# Fitting a minibinder to a greasy patch on a polyketide cyclase

How do you cover an oily protein surface without stranding the charges beside it? That is the problem posed by this site on a polyketide cyclase/dehydrase from Actinomycetes. A helical stretch offers leucine, isoleucine and valine, a nearby loop adds aromatic rings, and a lysine and an arginine need either water or a polar partner.

Target sequence: MPRSILLTRSTILTRTPAEVFTPTLVLPLPALFSTWFGPIPPIREVVDQTGDWQHAGQTRTIKLSGGGQMTERLIEVSEPTRFRYQLSDVTGAIAPLAASIDGEWRFEPSNAGTTVTWQWEIHAKNVVSGLILPVFGKLWNGYADRALTRLGSLVT

Starting minibinder, 68 residues: NNMTEEEYEELVDDLSDLLNTYIEADEEGNPEKTKEEFDKAYELFKERYKDDPEKLELAKKIIKALLQ

A model of the two together, with the target as the first chain:
């Protein structure tokens, strides 16, 4: 049976959900994920994108620094509330941890603007050692906080 | 399972703190200082777990896997 871990981080942006949804959805991934965070590589480039990244079913290949890659499929685009995607065919540094990853971005109105939430559910491969996944999750929290801070500077 | 849930959570927290010390030091871009800061934190971690060699061996494996 697959093991999974749910990872969630949020930030508050001073723009409305309608203002930040599409810029977040279509932001060039290397601009957001531009530096190493320990074992977590930046995104070097995105190739083979099928369309404008506005519609469920579209796919692209994410190439990571250090030689890994993965396939991204858009699962749901519900403007201005959320979009969801799946990462699969994972190679490179994180391949031993993850058979697939379900990703989600949520955009909820708040008094100060928008609470932006980024969530990963990692579906681990069956040979992941006992504490590696939860320790990776703690590192991912720091990685995600950095990404959310950078998102704020890029889209506001 | 040889570990209680509380023991798992404590080890996960201690390992994550150690690895985040490495990550924060590494961001300064000085490999010698990064090693110095990590070694200092790792010695404290090893002292904390000195009476628990099974946790220390598990920790060494996790550190190796994540910092390769």
């Amino acid at each position: 049976m697959p093991r999974s871990i749910l990872l969630t981080r949020s930030t508050i942006l001073t723009r409305t959900p309608a203002e930040v949804f599409t810029p977040t959805l279509v932001l060039p991934l290397p601009a957001l994920f531009s530096t190493w965070f320990g074992p977590i590589p930046p995104i070097r480039e995105v190739v083979d994108q099928t369309g404008d990244w506005q519609h469920a079913g579209q796919t692209r290949t994410i190439k990571l620094s250090g030689g890994g890659q993965m396939t991204e499929r858009l699962i749901e685009v519900s403007e201005p509330t959320r979009f969801r995607y799946q990462l699969s065919d994972v190679t490179g540094a994180i391949a031993p941890l993850a058979a697939s990853i379900d990703g989600e971005w949520r955009f909820e109105p708040s008094n100060a603007g928008t609470t932006v939430t980024w969530q990963w559910e990692i579906h681990a491969k069956n040979v992941v050692s006992g504490l590696i996944l939860p320790v990776f999750g703690k590192l991912w929290n720091g990685y995600a906080d950095r990404a959310l801070t950078r998102l704020g500077s890029l889209v506001t | 399972n040889n570990m209680t849930e509380e023991e798992y959570e404590e080890l996960v927290d201690d390992l994550s703190d150690l690895l985040n010390t490495y990550i924060e030091a590494d961001e300064e871009g000085n490999p010698e200082k990064t090693k110095e800061e990590f070694d200092k934190a790792y010695e404290l971690f090893k002292e904390r777990y000195k009476d628990d060699p099974e946790k220390l061996e598990l920790a060494k494996k996790i550190i190796k896997a994540l910092l390769q």

At the start, binder helices 1 and 3 lie against the target's Leu131, Ile132, Val135 and Leu139, and the binder's Ile23 reaches the target loop at Phe37 and Gly38. The binder's Asp13 and Glu27 form salt bridges with the target's Lys138 and Arg146, respectively.

Every structure and outcome here is a computed prediction, and none has been measured. Each variant is built on and compared with the best design so far, called the template.

## D13S and E27L

Problem: What happens when the binder gives up two acids, through D13S in helix 1 and E27L in the following loop?

Solution: The modelled interface improves, and both mutations enter the template. Both salt bridges go and Ser13 finds no lasting partner, but Leu27 rests against the target's Phe37 and Arg146. The binder's Tyr8 also gains a hydrogen bond to the target backbone at Gly130. New nonpolar packing may outweigh the lost charge pairs, though the mutations cannot be judged separately.

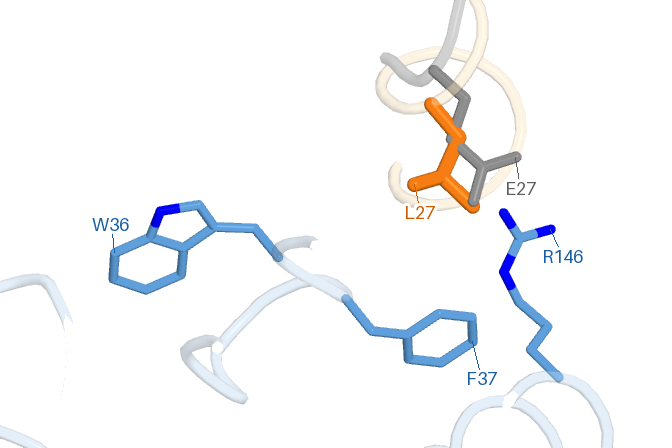
E27L, with the old side chain in gray, the new one in orange, and the target's Trp36, Phe37 and Arg146 in blue. The close-ups each come from a single predicted structure, whose polar contacts are dashed; the discussion ignores those that don't recur across predictions.

## N20L and I23Y

Problem: How does helix 1 fare with N20L and I23Y?

Solution: Predicted affinity falls sharply, so the template stays. Leu20 settles on the target's Leu139, which Asn20 only grazed. Tyr23 keeps isoleucine's contacts with the target's Gly38 and Leu139 but trades Phe37 for Pro39, while the binder's Leu27 loses Phe37 and Arg146. The larger ring may unseat this end of the helix.

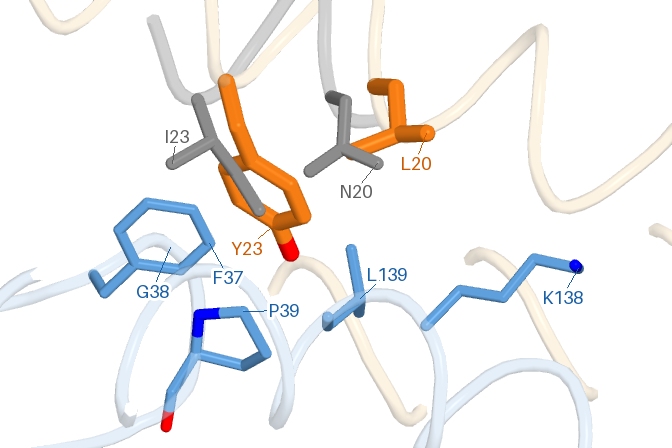
I23Y and N20L beside the target's Phe37, Gly38, Pro39 and Leu139.

## L19I, I62L and L66V

Problem: Do swaps among aliphatic side chains matter, with L19I in helix 1 and I62L and L66V in helix 3?

Solution: They bring a large predicted loss. In the template, Leu19 meets the target's Leu139, Ile62 its Leu131 and Ile132, and Leu66 its Val135. The variant cannot be placed reliably on the target, suggesting that shape matters as well as greasiness.

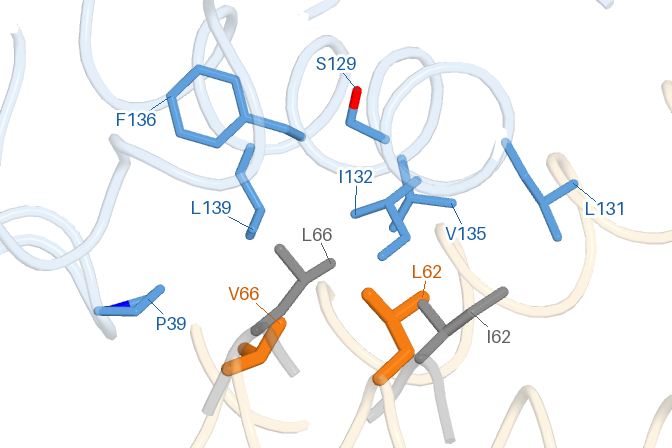
I62L and L66V near the target's Leu131, Ile132 and Val135.

## S16N and N20Q

Problem: What comes of lengthening two polar side chains in helix 1, with S16N and N20Q?

Solution: This is a much poorer predicted binder. Ser16 sat against the target's Lys138 and Asn20 skimmed its Phe37, Lys138 and Leu139, but now no convincing complex emerges. Larger amides may be hard to fit here without leaving polar atoms unpaired.

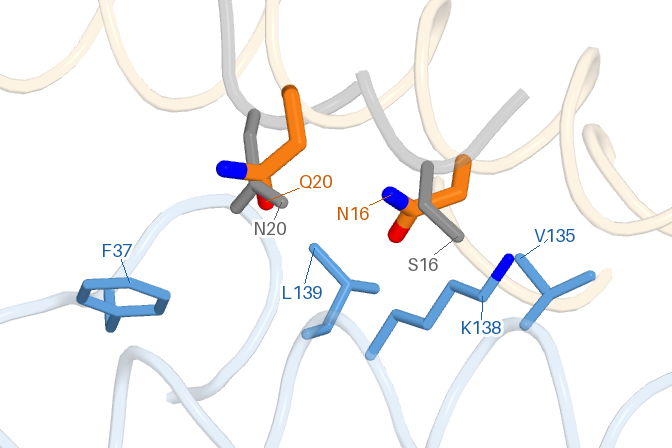
S16N and N20Q with the target's Phe37, Lys138 and Leu139.

## S13D and N20L

Problem: What if helix 1 regains its aspartate through S13D and also takes N20L?

Solution: Predicted affinity rises, and this variant becomes the template. Unlike serine, Asp13 forms a salt bridge with the target's Lys138. Leu20 turns asparagine's glancing contact into packing against the target's Phe37 and Leu139. Both mutations suit their surroundings, and either could account for the gain.

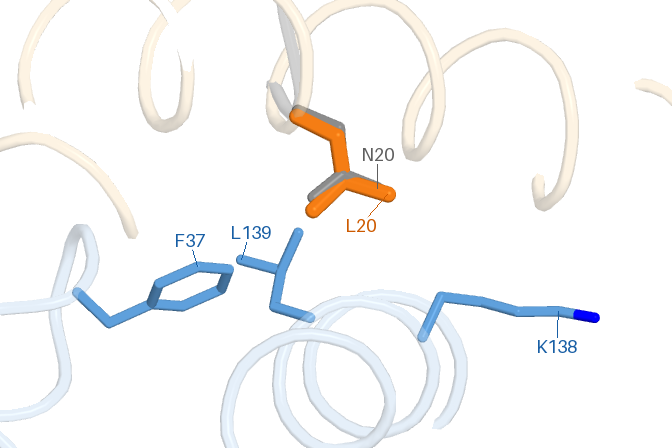
N20L beside the target's Phe37, Lys138 and Leu139.

## Y22E, I23Y and K61F

Problem: How do Y22E and I23Y in helix 1 combine with K61F in helix 3?

Solution: The modelled interface deteriorates badly. Tyr23 keeps the target's Phe37 and hydrogen bonds to Arg146, but gives up Gly38 and Leu139. Phe61 newly reaches the target's Val128 and Ile132, while position 22 remains unengaged. The binder's Tyr8 shifts its hydrogen bond, and both it and Leu11 stop packing against the target's Leu131. Added contacts need not make a better fit.

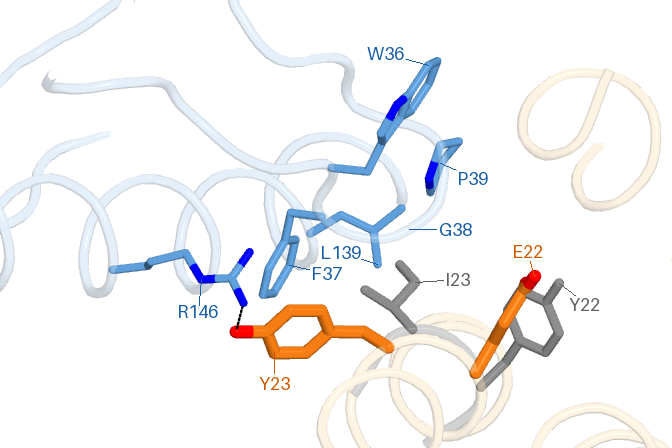
I23Y and Y22E with the target's Phe37, Gly38, Leu139 and Arg146.

## L19I and L27P

Problem: What follows from L19I in helix 1 and L27P in the loop?

Solution: The pair is expected to hurt considerably. Ile19 still meets the target's Leu139, but Pro27 lets go of its Phe37 and Arg146. That is the visible loss, although isoleucine's branching near the backbone may also suit the helix less well.

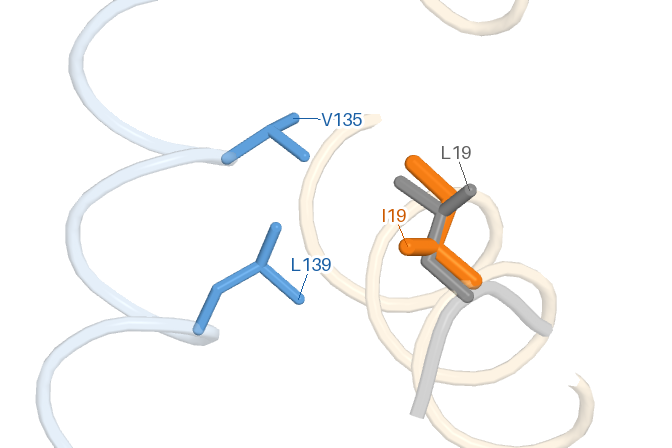
L19I next to the target's Val135 and Leu139.

## L27P and E47K

Problem: How does L27P do alongside E47K, a charge reversal in helix 2?

Solution: Predicted affinity drops steeply. Pro27 again lacks leucine's contacts with the target's Phe37 and Arg146. The binder's Ile23 also slips off the target's Leu139, though its Leu67 picks up Pro39. Position 47 has no steady partner in either form, so the loop is the likelier cause.

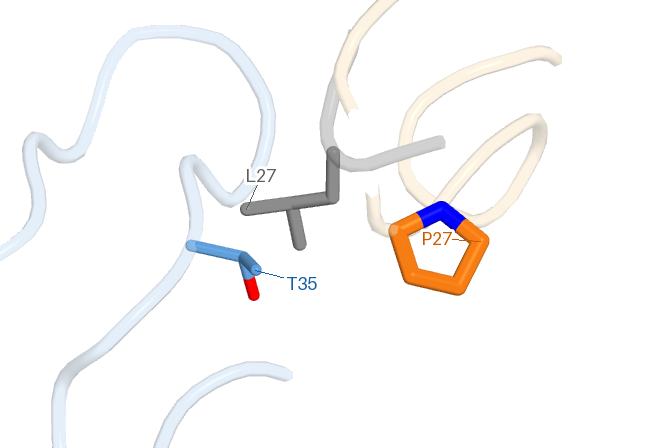
L27P near the target's Thr35, with the old binder laid onto the new pose.

## I23Y and L27P

Problem: What about changing helix 1 and its loop together, with I23Y and L27P?

Solution: The predicted loss is large. Tyr23 lies on the target's Gly38 and Pro39, leaving Phe37 and Leu139, and Pro27 holds nothing steadily. Neither position now covers Phe37, and the binder's Tyr8 loses its hydrogen bond too.

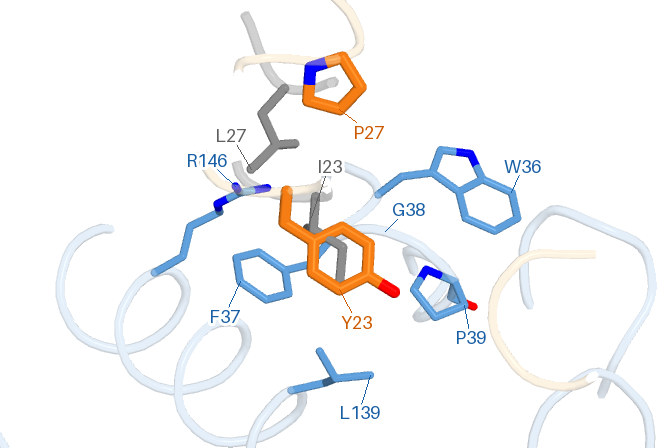
I23Y and L27P with the target's Phe37, Gly38, Pro39 and Arg146.

## L11K, L19Q and I23L

Problem: How does helix 1 respond to L11K, L19Q and I23L?

Solution: The variant is a far poorer predicted binder, with no dependable placement. Leu11 had covered the target's Leu131, Leu19 its Leu139, and Ile23 its Phe37, Gly38 and Leu139. Pressing a charge and an amide against leucines probably costs hydration with little in return.

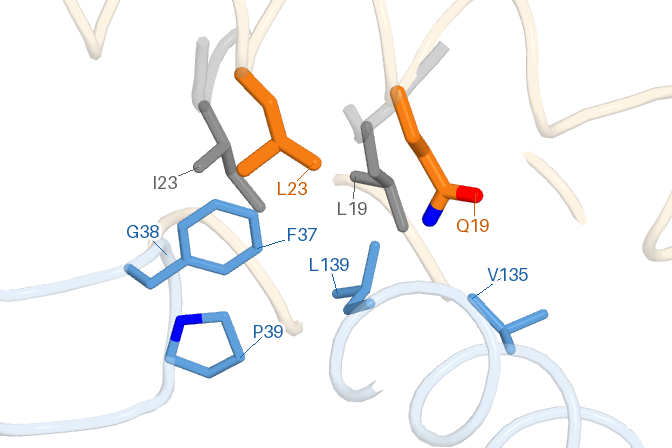
I23L and L19Q, laid onto the earlier design's pose, near the target's Phe37, Val135 and Leu139.

## I23Y and E37H

Problem: What does I23Y do when paired with E37H in the binder's helix 2?

Solution: The modelled interface deteriorates greatly. Binder position 37 makes no lasting contact before or after. Tyr23 keeps the target's Gly38 but exchanges Phe37 and Leu139 for Trp36, and the binder's Leu27 comes away from Phe37 and Arg146. Tyrosine again seems to disturb a neighbour's packing.

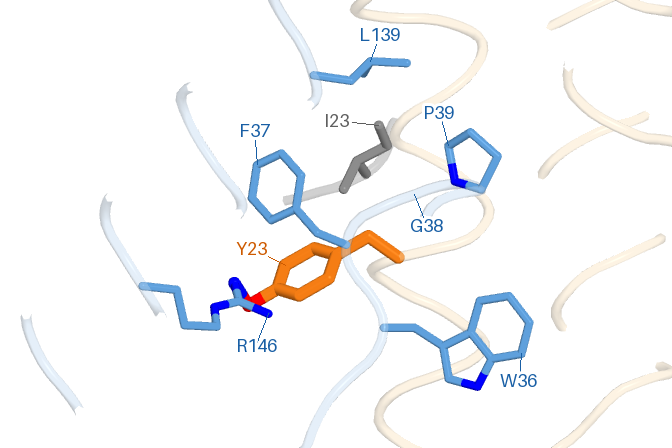
I23Y among the target's Trp36, Phe37, Gly38 and Leu139.

## Y8H, I23H and A65F

Problem: What is the effect of Y8H and I23H in helix 1, plus A65F in helix 3?

Solution: Predicted affinity falls. His8 touches the target's Leu131 and Pro134 but lacks tyrosine's hydrogen bond to Gly130. His23 abandons isoleucine's partners for the target's Trp36, and the binder's Leu27 loses its packing. Phe65 reaches the target's Pro96, Leu97 and Ile132, where alanine only brushed Ile132, which may offset some of the damage.

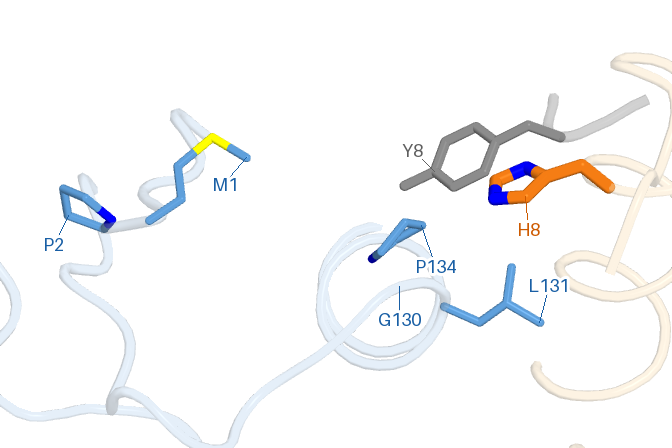
Y8H beside the target's Gly130, Leu131 and Pro134.

## I23Y and K61F

Problem: How do I23Y and K61F perform with the binder's Tyr22 left in place?

Solution: They are expected to hurt a great deal. Tyr23 swaps the target's Phe37 for Pro39. Phe61 again finds the target's Val128 and Ile132, but the binder's Leu11 and Val12 lose the target's Leu131 and Lys138, respectively. Y22E is therefore not needed for a large predicted loss.

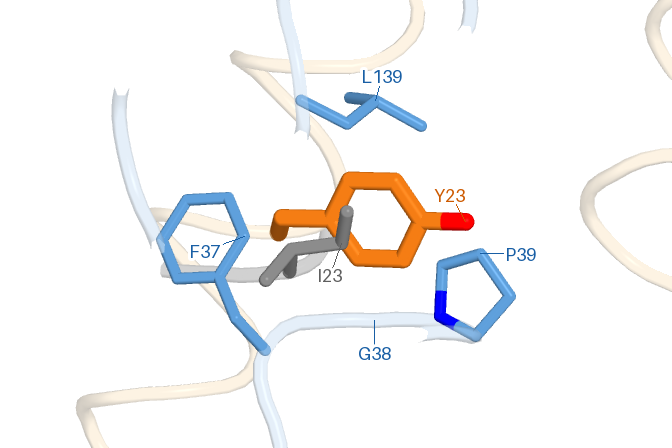
I23Y with the target's Phe37, Gly38, Pro39 and Leu139.

## L15F, I62E and L66F

Problem: What happens with L15F in helix 1 and I62E and L66F in helix 3?

Solution: Predicted affinity falls a long way. Phe15 keeps the target's Val135 and adds Leu131, but Glu62 loses the target's Ile132, and Phe66 moves from its Val135 to Pro39. Glu62 also leaves an acid against the target's nonpolar Leu131, a likely penalty.

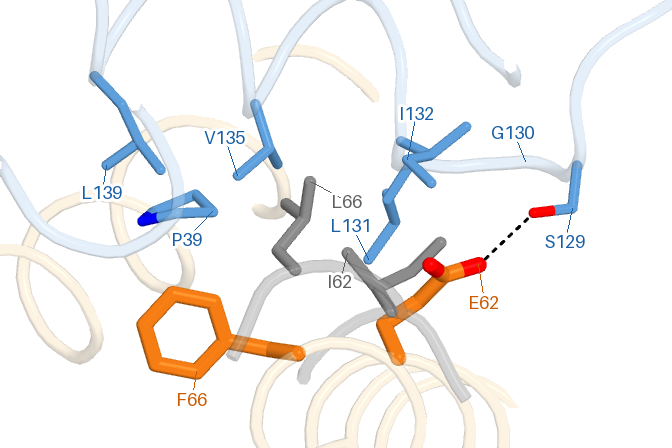
I62E and L66F near the target's Pro39, Leu131, Ile132 and Val135.

## I23T and L66D

Problem: Where do two polar replacements lead, I23T in helix 1 and L66D in helix 3?

Solution: They lead to a heavy predicted loss, with no trustworthy model of the complex. Threonine offers less nonpolar surface to the target's Phe37, Gly38 and Leu139, and aspartate puts a charge where leucine met its Val135. Either could undermine the packing.

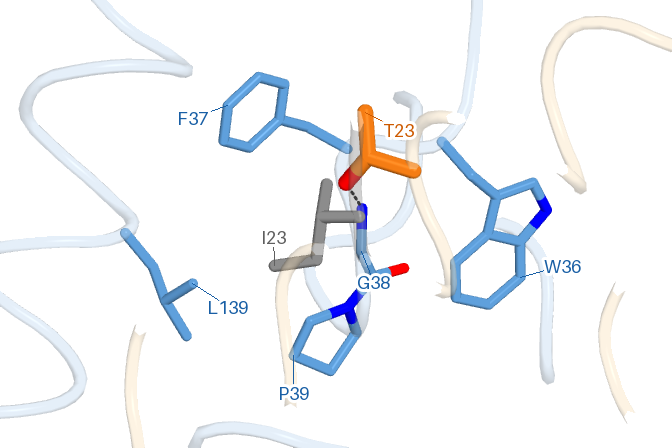
I23T beside the target's Phe37, Gly38 and Leu139.

## L27P, K50P and K55M

Problem: What results from two loop prolines, L27P and K50P, together with K55M in helix 3?

Solution: The modelled interface improves, and all three join the template. Pro27 replaces leucine's packing with a backbone hydrogen bond to the target's Arg146, and the binder's Pro31 gains the target's Trp36. The binder's Tyr8 moves its hydrogen bond to the target's Leu131 backbone and adds Pro134, while Leu11 and Leu15 lose their contacts.

Positions 50 and 55 hold no target residue before or after, yet L27P has featured only in losses until now. They may alter how the binder's helices settle, but the contacts do not explain the difference.

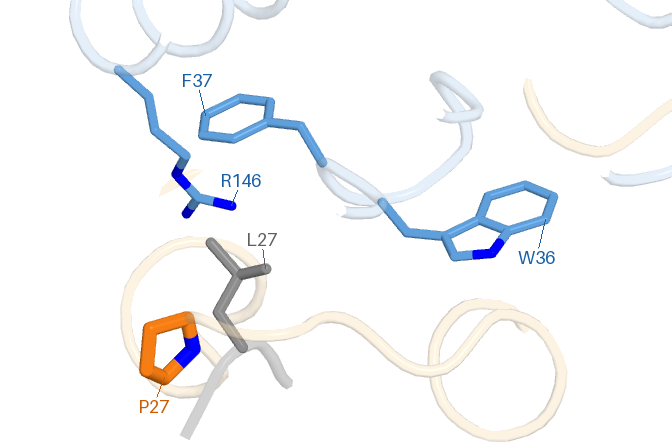
L27P with the target's Trp36, Phe37 and Arg146.

## I23L, P31L and L66K

Problem: How does the new template take one mutation per helix: I23L, P31L and L66K?

Solution: It becomes a much poorer predicted binder, whose position on the target is uncertain. Ile23 had engaged the target's Phe37, Gly38 and Leu139, Pro31 its Trp36, and Leu66, in this template, its Phe136. Lysine in that nonpolar setting is one suspect, but the changes of shape may contribute.

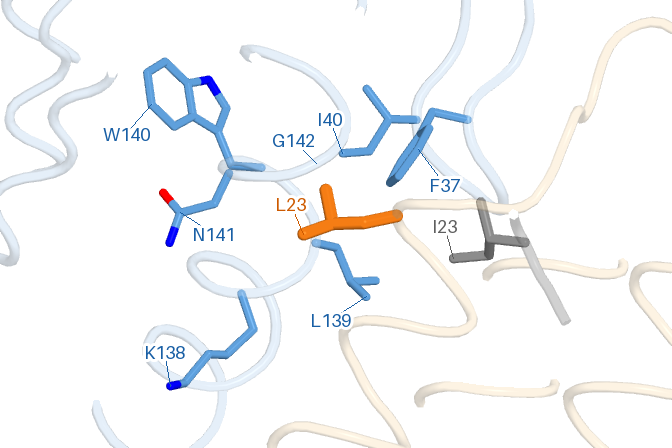
I23L, laid onto the earlier design's pose, near the target's Phe37 and Leu139.

## V12N, E28D and I62Y

Problem: What do V12N in helix 1, E28D in the loop and I62Y in helix 3 produce?

Solution: Predicted affinity falls severely, and no reliable complex forms in the model. Val12 and Ile62 had both rested on the target's Val135 and its neighbours, whereas Glu28 only grazed its Thr35 and Trp36. An amide and a bulky ring plausibly fit the nonpolar helix face poorly.

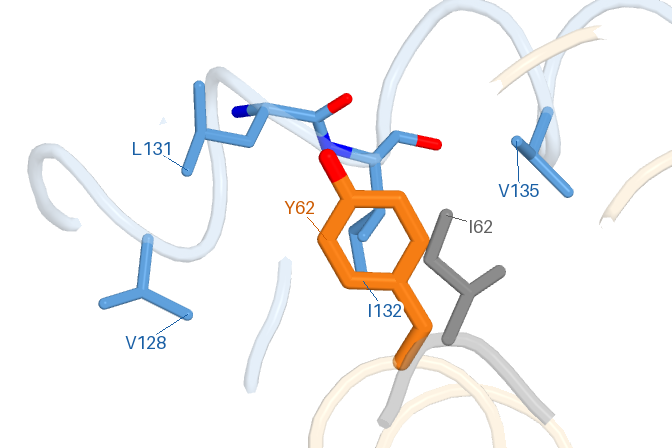
I62Y with the target's Val128, Leu131, Ile132 and Val135.

## The final design

The best design is the template reached with L27P, K50P and K55M. It differs from the start by N20L, E27P, K50P and K55M, and is a far better predicted binder, with a confidently modelled interface.

Final sequence: NNMTEEEYEELVDDLSDLLLTYIEADPEGNPEKTKEEFDKAYELFKERYPDDPEMLELAKKIIKALLQ

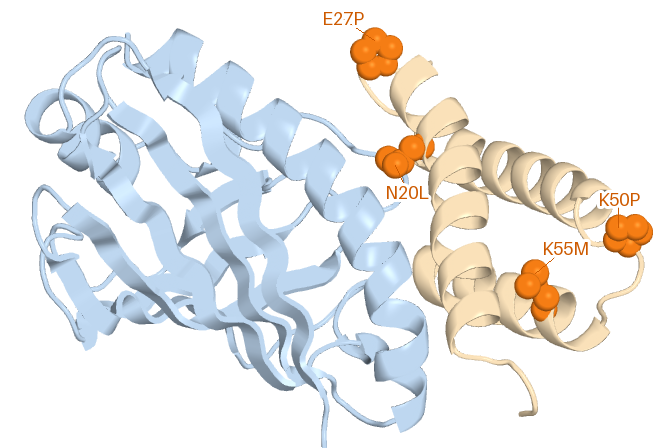
The whole final complex, with the target pale blue, the binder pale orange and side chains that differ from the start as orange spheres.

## What this target wants

The predictions favor compact nonpolar side chains at the centre. The binder's Val12, Ile62 and Leu66 cover the target helix around Ile132, Val135 and Phe136, while its Leu20 and Ile23 span the target's Phe37 and Leu139. Every variant that replaces Ile23 fares worse, although none changes it alone. From helix 2, Pro31, Thr34 and Phe38 cover the target loop at Trp36, Gly38 and Pro39.

Polar groups are favored where they have partners: the binder's Tyr8 at the target backbone, Asp13 and the small Ser16 at the target's Lys138, and the Pro27 backbone at its Arg146. That proline accompanies a predicted gain only alongside K50P and K55M; otherwise the designs with leucine there fare better.

The predictions argue against rings at binder position 23, against charged or polar side chains at 11, 12, 19, 62 and 66, and against assuming that one aliphatic side chain can stand in for another.